# Side-chain preferences of a minibinder against a LuxR family regulator

The surface covered by the binder consisted of one exposed helix face and the neighbouring loops of a LuxR family transcriptional regulator from the Terrabacteria group. It was largely nonpolar, with a glutamate at one edge.

Target sequence: MSEQGTTVVLVDDHPLYREGLAGLLATAPDIDVVGQGGTGREAIDLASRLHPDVVVLDFTMPDLDGVAACREIVAAAPGTAVLMLTMSDDDDLVFRAMQAGARGYLVKTAAPTSVISAIRTVAEGGAVLSPALATRLASWFATLQREHGPLAHLTARERDVLGLMVKGRDNAGIAAYLDVSPKTVRNVASSVFAKLGVADRSGAIAAARDAGLT

Starting minibinder, 91 residues: SRKELLLLSFDKSFELAQKFKNKGNKAKEEIATYMGMTAASVISRGGTLKEVEKALEDFVKEDKKFSLKDKLDVLKEMKKVQKKVFEEVLN

A model of the two together, with the target as the first chain:
Amino acid sequence: MSEQGTTVVLVDDHPLYREGLAGLLATAPDIDVVGQGGTGREAIDLASRLHPDVVVLDFTMPDLDGVAACREIVAAAPGTAVLMLTMSDDDDLVFRAMQAGARGYLVKTAAPTSVISAIRTVAEGGAVLSPALATRLASWFATLQREHGPLAHLTARERDVLGLMVKGRDNAGIAAYLDVSPKTVRNVASSVFAKLGVADRSGAIAAARDAGLT
Amino acid sequence: SRKELLLLSFDKSFELAQKFKNKGNKAKEEIATYMGMTAASVISRGGTLKEVEKALEDFVKEDKKFSLKDKLDVLKEMKKVQKKVFEEVLN
Repeated sequence: MSEQGTTVVLVDDHPLYREGLAGLLATAPDIDVVGQGGTGREAIDLASRLHPDVVVLDFTMPDLDGVAACREIVAAAPGTAVLMLTMSDDDDLVFRAMQAGARGYLVKTAAPTSVISAIRTVAEGGAVLSPALATRLASWFATLQREHGPLAHLTARERDVLGLMVKGRDNAGIAAYLDVSPKTVRNVASSVFAKLGVADRSGAIAAARDAGLT
Repeated sequence: SRKELLLLSFDKSFELAQKFKNKGNKAKEEIATYMGMTAASVISRGGTLKEVEKALEDFVKEDKKFSLKDKLDVLKEMKKVQKKVFEEVLN
């Protein structure tokens, strides 16, 4: 724990909301508001200059939307957690912010103590999100692994064959399951080995398991 | 203390916003949220009840998002809330 508490920058284009929130945070002795801004450009500048633990960031601002500002802050100050605030719970907007690297989301009408708790959570590396959003992010991450992971260069047929290998089926069992000839399975398996850079079935199964295929 | 006043003002302003939410009135919930933060801003700077009331009236005058009727309805309720908050803490 540092000599200083959690450092926070507040960015919102509504001055009285921002000032009221700063007053609330001042009641928490472990939180130190080190900067305030009203625009997306100011958010990026403050994060880059001050390196706060947390930026509390409004979705709508006059110069940049909050998703764009969040992306820039995450890129420029990777140690800074971004907590998004919004007047509504637009799931698609929140999902886009989380894809951009936001660590959390709150509605502005949330209880005052929830804001303090959320700041503490994201400062410690946690996330603040609903179960529905968490499920949606997990699905999105699984899709990225499929499209950009080590198995991405396999055709659909090659992936089917590899999956059955991992489940313990031999070539005859794979051929029967997929309703293809054993010769077809051997040809597909050879392509899989080549694409994964492995010599044999054991190497292919190991590579698949390292990539998360079960 | 000033901290007690601020925290009670937050709590009571949130209660008013929740009352409007429970009646399905999203616009008034939002107005109460902004007015509660307005009051908190003034209180955190050492402001008096009269200064809080002035700031709430300025919000009504200057805001362009919400209808005047809704703002005036919430203003009446928020003034009552803040008056009670100051009385409870300062008495």

The binder's first helix lay across target Gly23, Leu24 and Thr27 and reached the stretch from Ala110 to Pro112. Its second helix covered target His14, Leu16, Tyr17, Glu19 and Gly20, together with Met87 and Thr109 in the loops.

Each variant was made from the reference, meaning the best design so far, and compared with it. All structures and effects on binding were computed, and none was tested experimentally.

## The target loops and the adjoining helix

The first variant combined S13G, F14Y, Y34E and T38I. In the starting binder, Ser13 had no lasting target contact, Phe14 lay against target Ala110, Ala111 and Pro112, Tyr34 against target His14, Tyr17 and Met87, and Thr38 against target Leu16. The modelled interface deteriorated. The new Tyr14 and Ile38 kept their predecessors' partners, whereas Glu34 only grazed those of the tyrosine. Loss of that ring was a plausible cause, although the mutations were not separated.

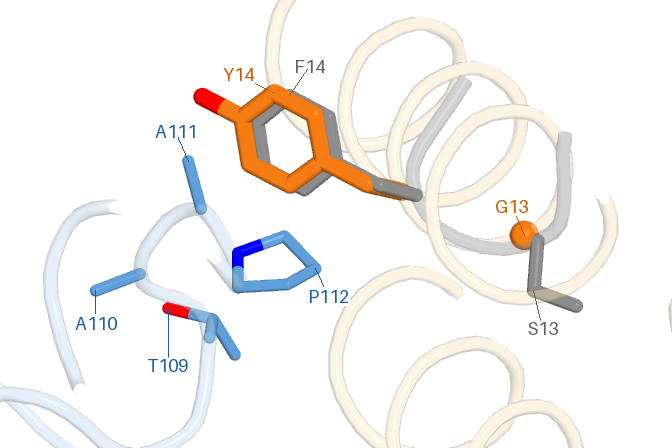
F14Y and S13G near target Thr109 to Pro112, with old side chains in gray, new ones in orange and target residues in blue. Dashes in these pictures mark polar contacts in a single prediction; a bond that most other predictions lack is treated as absent in the text.

F14H alone replaced the phenyl ring facing target Ala110, Ala111 and Pro112. This improved the modelled interface, and the variant became the reference. Histidine met the same residues, so the contacts did not explain the gain; a smaller, more polar ring may have suited the edge of this loop.

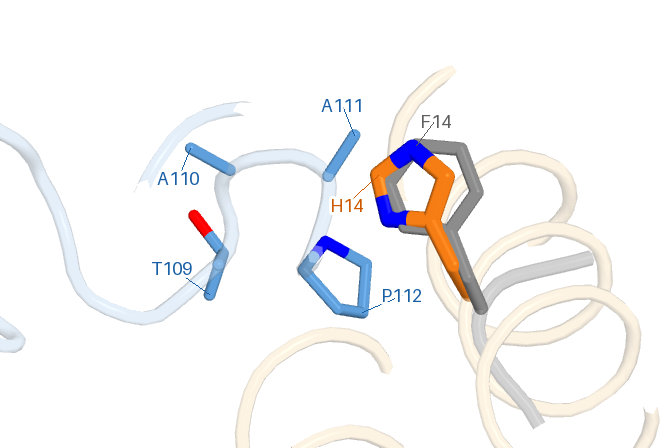
F14H beside target Thr109, Ala110, Ala111 and Pro112.

A40Y put a large ring in place of a methyl group that lightly touched target Gly20. The modelled interface deteriorated sharply. The tyrosine only brushed target Gly20 and Leu24, and the binder shifted. Binder Tyr34 gained a hydrogen bond to target Lys108 and binder Phe59 met target His14, but binder Lys3 and Leu6 lost target Thr27 and Gly23, respectively. The helices probably approached too closely here to admit a ring.

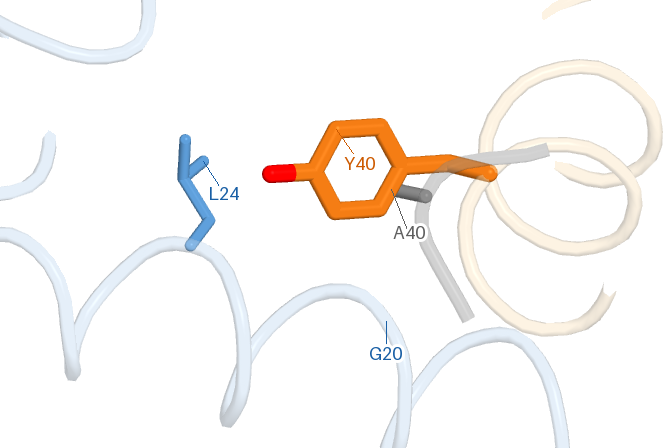
A40Y with target Gly20 and Leu24.

E30S shortened a glutamate that rested against target Met87. The modelled interface was essentially unchanged, and the reference was retained. Serine made only glancing contact with target Met87 and Thr109, suggesting that neither the glutamate's length nor its charge contributed much.

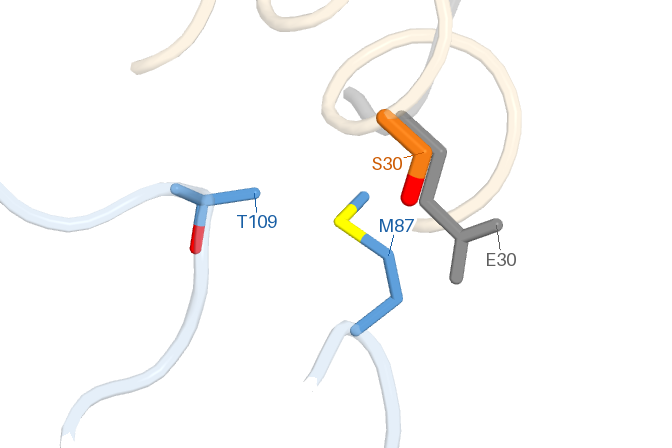
E30S with target Met87 and Thr109.

Y34H exchanged the ring that, in this reference, lay against target His14 and Met87. A deterioration of the modelled interface followed. The new histidine still met target His14 but no longer Met87, so the smaller ring was probably less able to bridge the two loops.

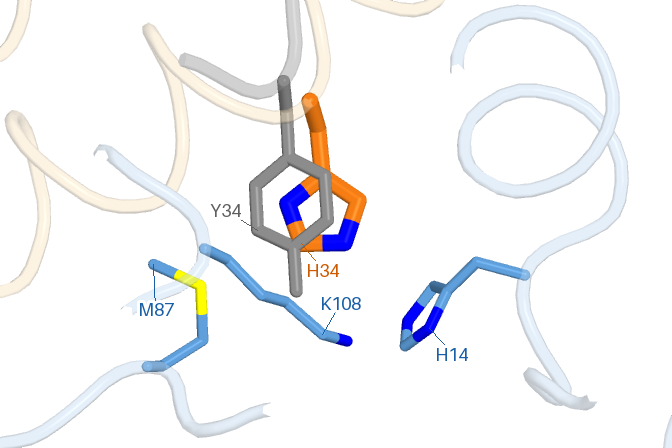
Y34H among target His14, Met87 and Lys108.

K3R, K26E, E29P and F59A were introduced together. Binder Lys3 had hydrogen-bonded to the backbone of target Thr27, and binder Glu29 to target Thr109. Binder Lys26 had skimmed target Met87 and Asp89, and binder Phe59 target His14. With these mutations the modelled interface deteriorated. Arg3 preserved the backbone bond, but Pro29 lost the bond to Thr109, and Glu26 and Ala59 had no persistent partners. Proline, which lacks a backbone amide hydrogen, may also have disturbed the second helix, although no single cause was isolated.

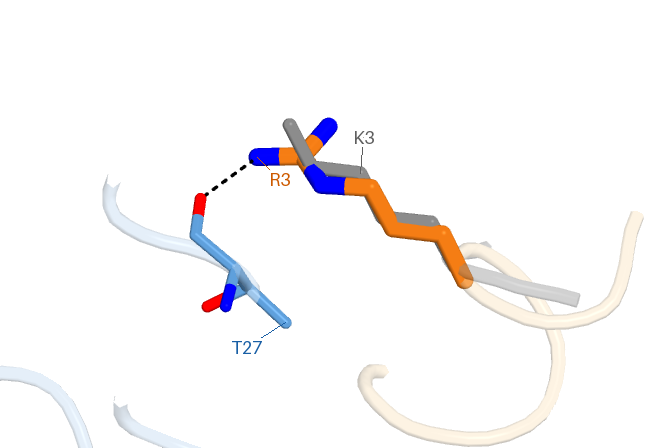
K3R beside target Thr27.

## The nonpolar centre and its neighbours

The next variant carried F10M, Y34V, M37V and S44D. On the binder, Phe10 had contacted target Leu24 and Pro112, Tyr34 target His14 and Met87, and Met37 target Tyr17 and Gly20, while Ser44 just reached target Glu19 and Gly23. The modelled interface deteriorated severely, and the binder could not be placed reliably. No new contacts could therefore be read, but shrinking several central side chains at once may have removed too much packing surface.

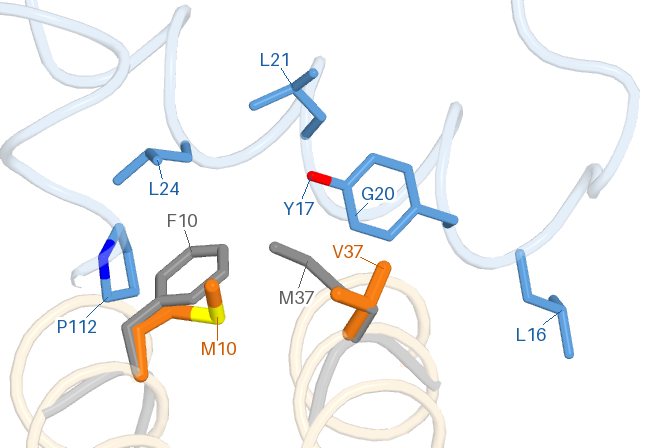
M37V and F10M superimposed on the reference pose, with target Tyr17, Gly20, Leu24 and Pro112.

F10E, K26F, T38I and S41I formed another combination. It replaced the ring against target Leu24 and Pro112, the lysine near target Met87 and Asp89, the threonine on target Leu16 and the serine hydrogen-bonded to target Glu19. The deterioration of the modelled interface was large, leaving no trustworthy binding orientation. Placing a carboxylate against nonpolar residues was a likely contributor, since burying a charge is costly, but the other mutations could not be excluded.

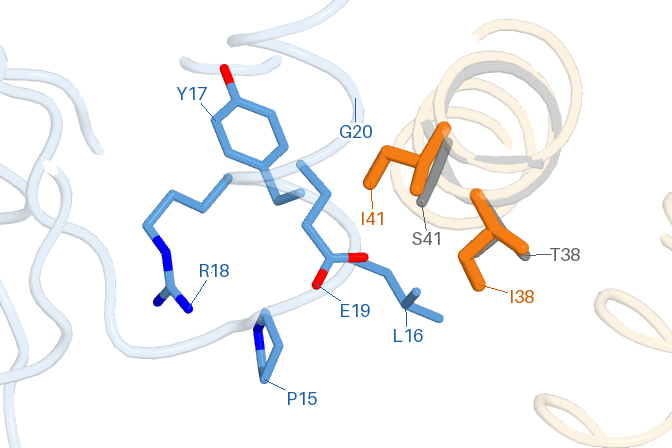
S41I and T38I overlaid on the reference pose, with target Pro15 to Gly20.

Y34S, by itself, removed the ring spanning target His14 and Met87. The modelled interface deteriorated greatly. Serine retained only a faint contact with Met87. Together with the milder loss for histidine, this suggested that the position needed a large ring and that a hydroxyl on a short side chain was no substitute.

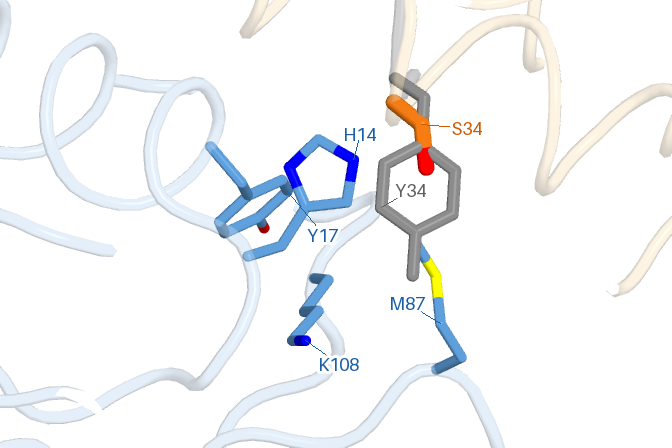
Y34S with target His14, Tyr17, Met87 and Lys108.

F10L substituted an aliphatic side chain for the ring against target Leu24 and Pro112. The modelled interface improved substantially, and this variant, which also carried F14H, became the reference. Leucine kept both partners, while binder Glu29 lost its hydrogen bond to target Thr109. These contacts did not account for the gain; leucine perhaps fitted the space more easily while remaining hydrophobic.

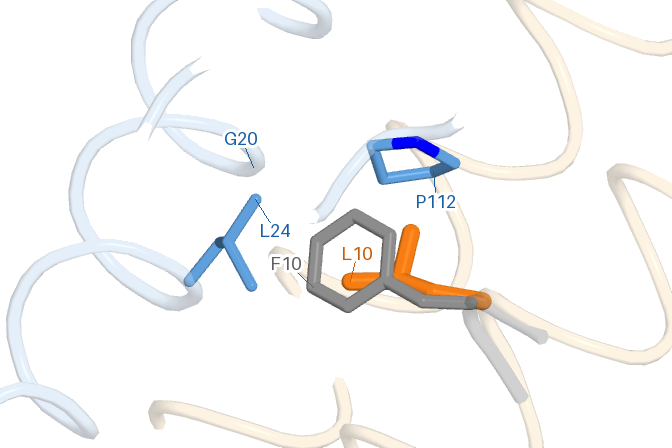
F10L facing target Gly20, Leu24 and Pro112.

H14Y, M37Y, S41A and F66Y were then combined. Binder His14 had faced target Ala110 to Pro112, and binder Met37 had covered target Tyr17, Gly20 and Leu21. Binder Ser41 had hydrogen-bonded to target Glu19, whereas Phe66, in a binder loop, had no regular target partner. The result was an improved modelled interface, and all four mutations entered the reference.

Tyr14 and Tyr37 kept the existing partners, Ala41 gave up the hydrogen bond and sat against target Leu16 and Glu19, and Tyr66 grazed target Met87. Binder Tyr34 also gained a hydrogen bond to target Lys108. Because glycine leaves a hollow on a helix face, a broad ring over Gly20 may have helped, but credit could not be assigned to any one mutation.

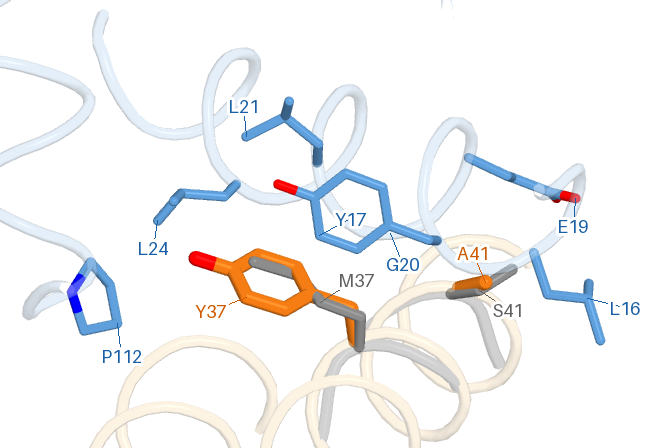
M37Y and S41A with target Leu16, Tyr17, Glu19, Gly20 and Leu21.

A40Y was repeated in this reference, where the alanine sat directly against target Gly20. Once more the modelled interface deteriorated steeply. Although the tyrosine now engaged target Gly20, Gly23 and Leu24, binder Lys3 and Leu6 again lost their hold on target Thr27 and Gly23. The ring apparently made its local contacts at the expense of the first helix.

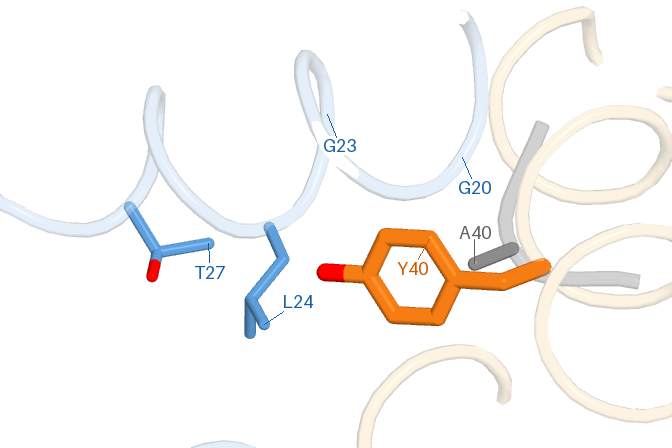
A40Y with target Gly20, Gly23, Leu24 and Thr27.

## Along the target helix from Glu19 to Thr27

R45K altered an arginine that lay against target Glu19 and formed a salt bridge with it. The modelled interface held level, and the mutation was not carried forward. Lysine kept the salt bridge with less packing, implying that the guanidinium group was not specifically required.

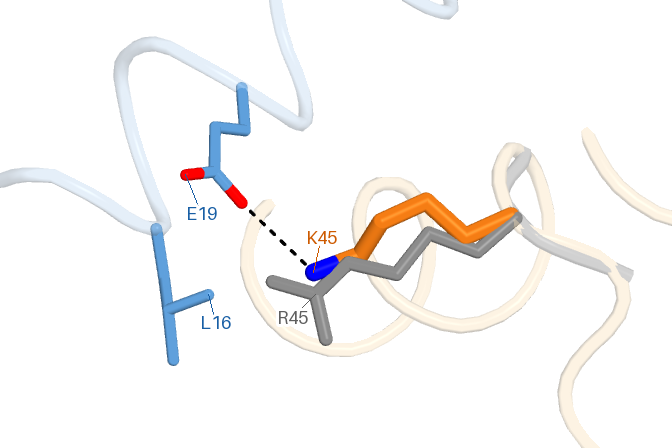
R45K near target Leu16 and Glu19.

A41R placed a long, positively charged side chain where alanine met target Leu16 and Glu19. It made no appreciable difference to the modelled interface, so alanine stayed. Arginine kept both contacts and added a salt bridge to Glu19, while binder Tyr34 lost its hydrogen bond to target Lys108. The changes may have offset each other, or a second charge beside Glu19 may have added little.

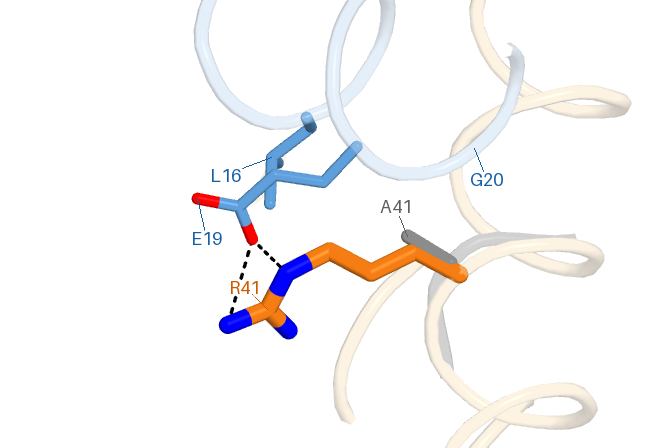
A41R with target Leu16, Glu19 and Gly20.

Another variant joined L10M, Q18N, Y37I and R45Y. In the reference binder, Leu10 contacted target Leu24, Gln18 brushed target Thr109, Tyr37 covered target Tyr17, Gly20 and Leu21, and Arg45 paired with target Glu19. The modelled interface deteriorated drastically, and the binder's position became uncertain. Changing the central positions 10 and 37 together was a possible cause, but there were no dependable contacts to support it.

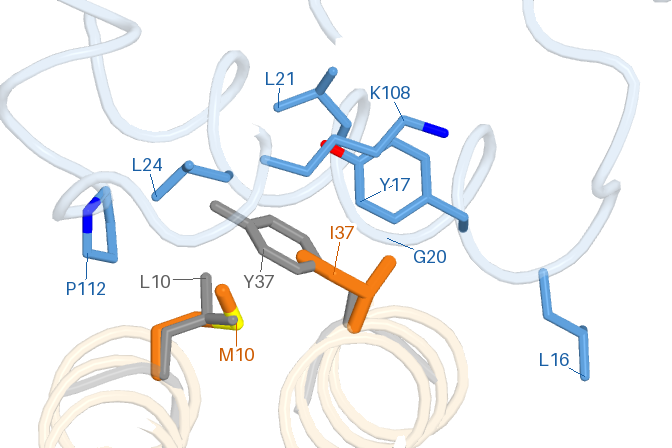
Y37I and L10M with target Tyr17, Gly20, Leu21 and Leu24.

Y37L changed only the ring over target Tyr17, Gly20 and Leu21. With leucine there, the modelled interface deteriorated. The same partners remained, so their identity offered no explanation. A flat ring probably covered the glycine more fully than a shorter, branched side chain.

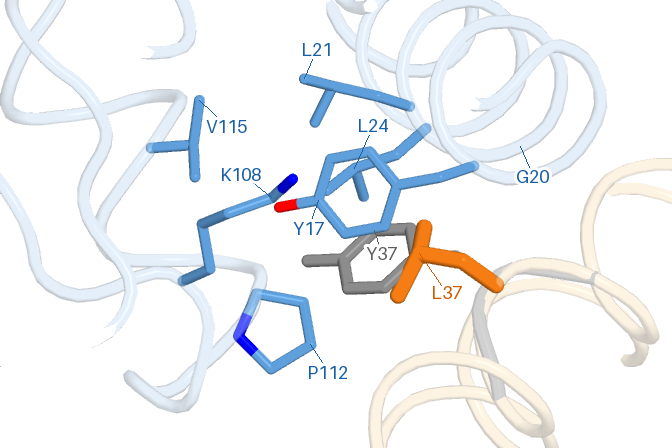
Y37L among target residues including Tyr17, Gly20 and Leu21.

R45Y, now alone, removed the positive charge paired with target Glu19. The modelled interface neither improved nor deteriorated noticeably, and arginine was retained. Tyrosine lay against Glu19 and hydrogen-bonded to it, while binder Ala41 lost contact with target Leu16. A neutral donor thus seemed able to replace the salt bridge, making R45Y an unlikely sole cause of the loss in the earlier combination.

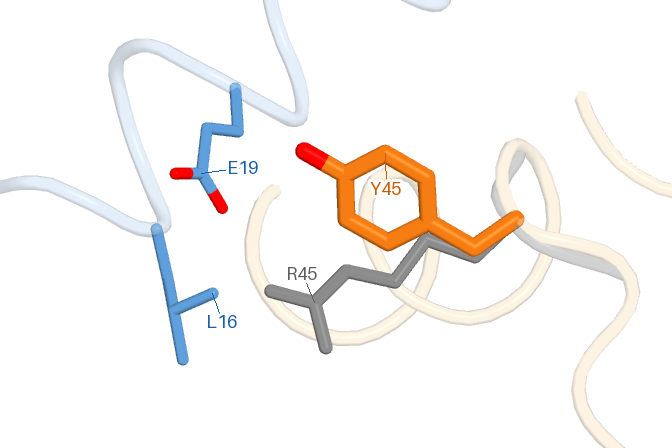
R45Y beside target Leu16 and Glu19.

L7T put a smaller, polar residue in place of a leucine resting on target Thr27. The modelled interface remained much the same, and the reference stood. Threonine scarcely reached Thr27, suggesting that this peripheral contact mattered little.

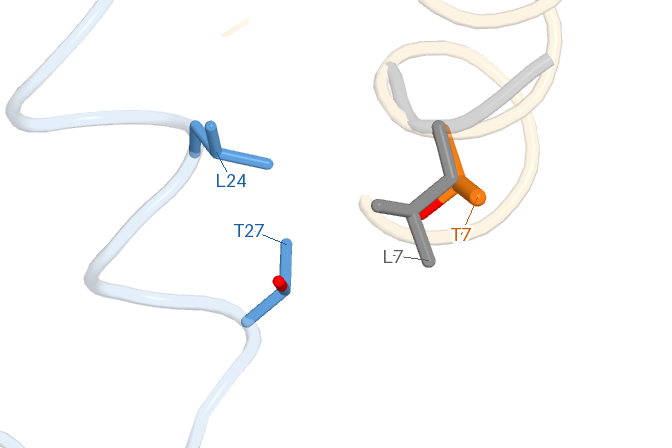
L7T with target Leu24 and Thr27.

## The interface as a whole

The best design overall differed from the start by F10L, F14Y, M37Y, S41A and F66Y. Its modelled interface was greatly improved and was predicted with confidence.

Final sequence: SRKELLLLSLDKSYELAQKFKNKGNKAKEEIATYMGYTAAAVISRGGTLKEVEKALEDFVKEDKKYSLKDKLDVLKEMKKVQKKVFEEVLN

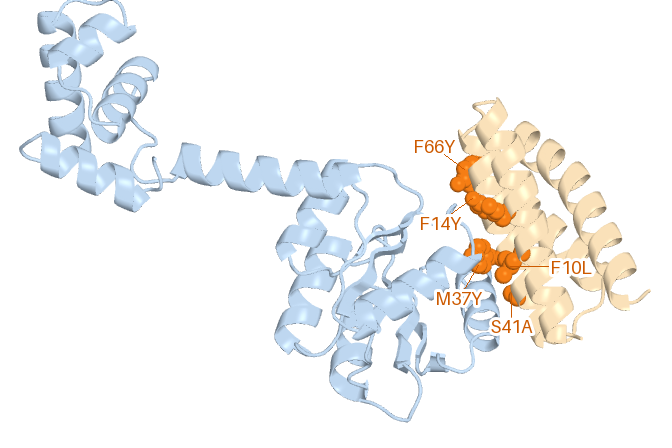
The final complex, with the target in pale blue, the binder in pale orange and side chains that differ from the start as orange spheres.

The predictions favoured an interface carried by binder positions 10, 34 and 37: leucine against target Leu24, a tyrosine reaching target His14, Tyr17, Met87 and Lys108, and another tyrosine over target Tyr17, Gly20 and Leu21. Beside these, they favoured a small residue such as alanine at binder position 40, opposite target Gly20. At binder position 14, histidine was preferred to phenylalanine, while tyrosine was assessed only in combinations.

The edges were more permissive. Binder position 45 accepted arginine, lysine or tyrosine, each able to make a polar contact with target Glu19, position 41 accepted alanine or arginine, and positions 7 and 30 tolerated smaller polar residues. The predictions argued against bulk at position 40, a smaller side chain at 34 and leucine at 37. Less certainly, because the evidence came from combined mutations, they also disfavoured a negative charge at 10, proline at 29 and shrinking several central side chains at once.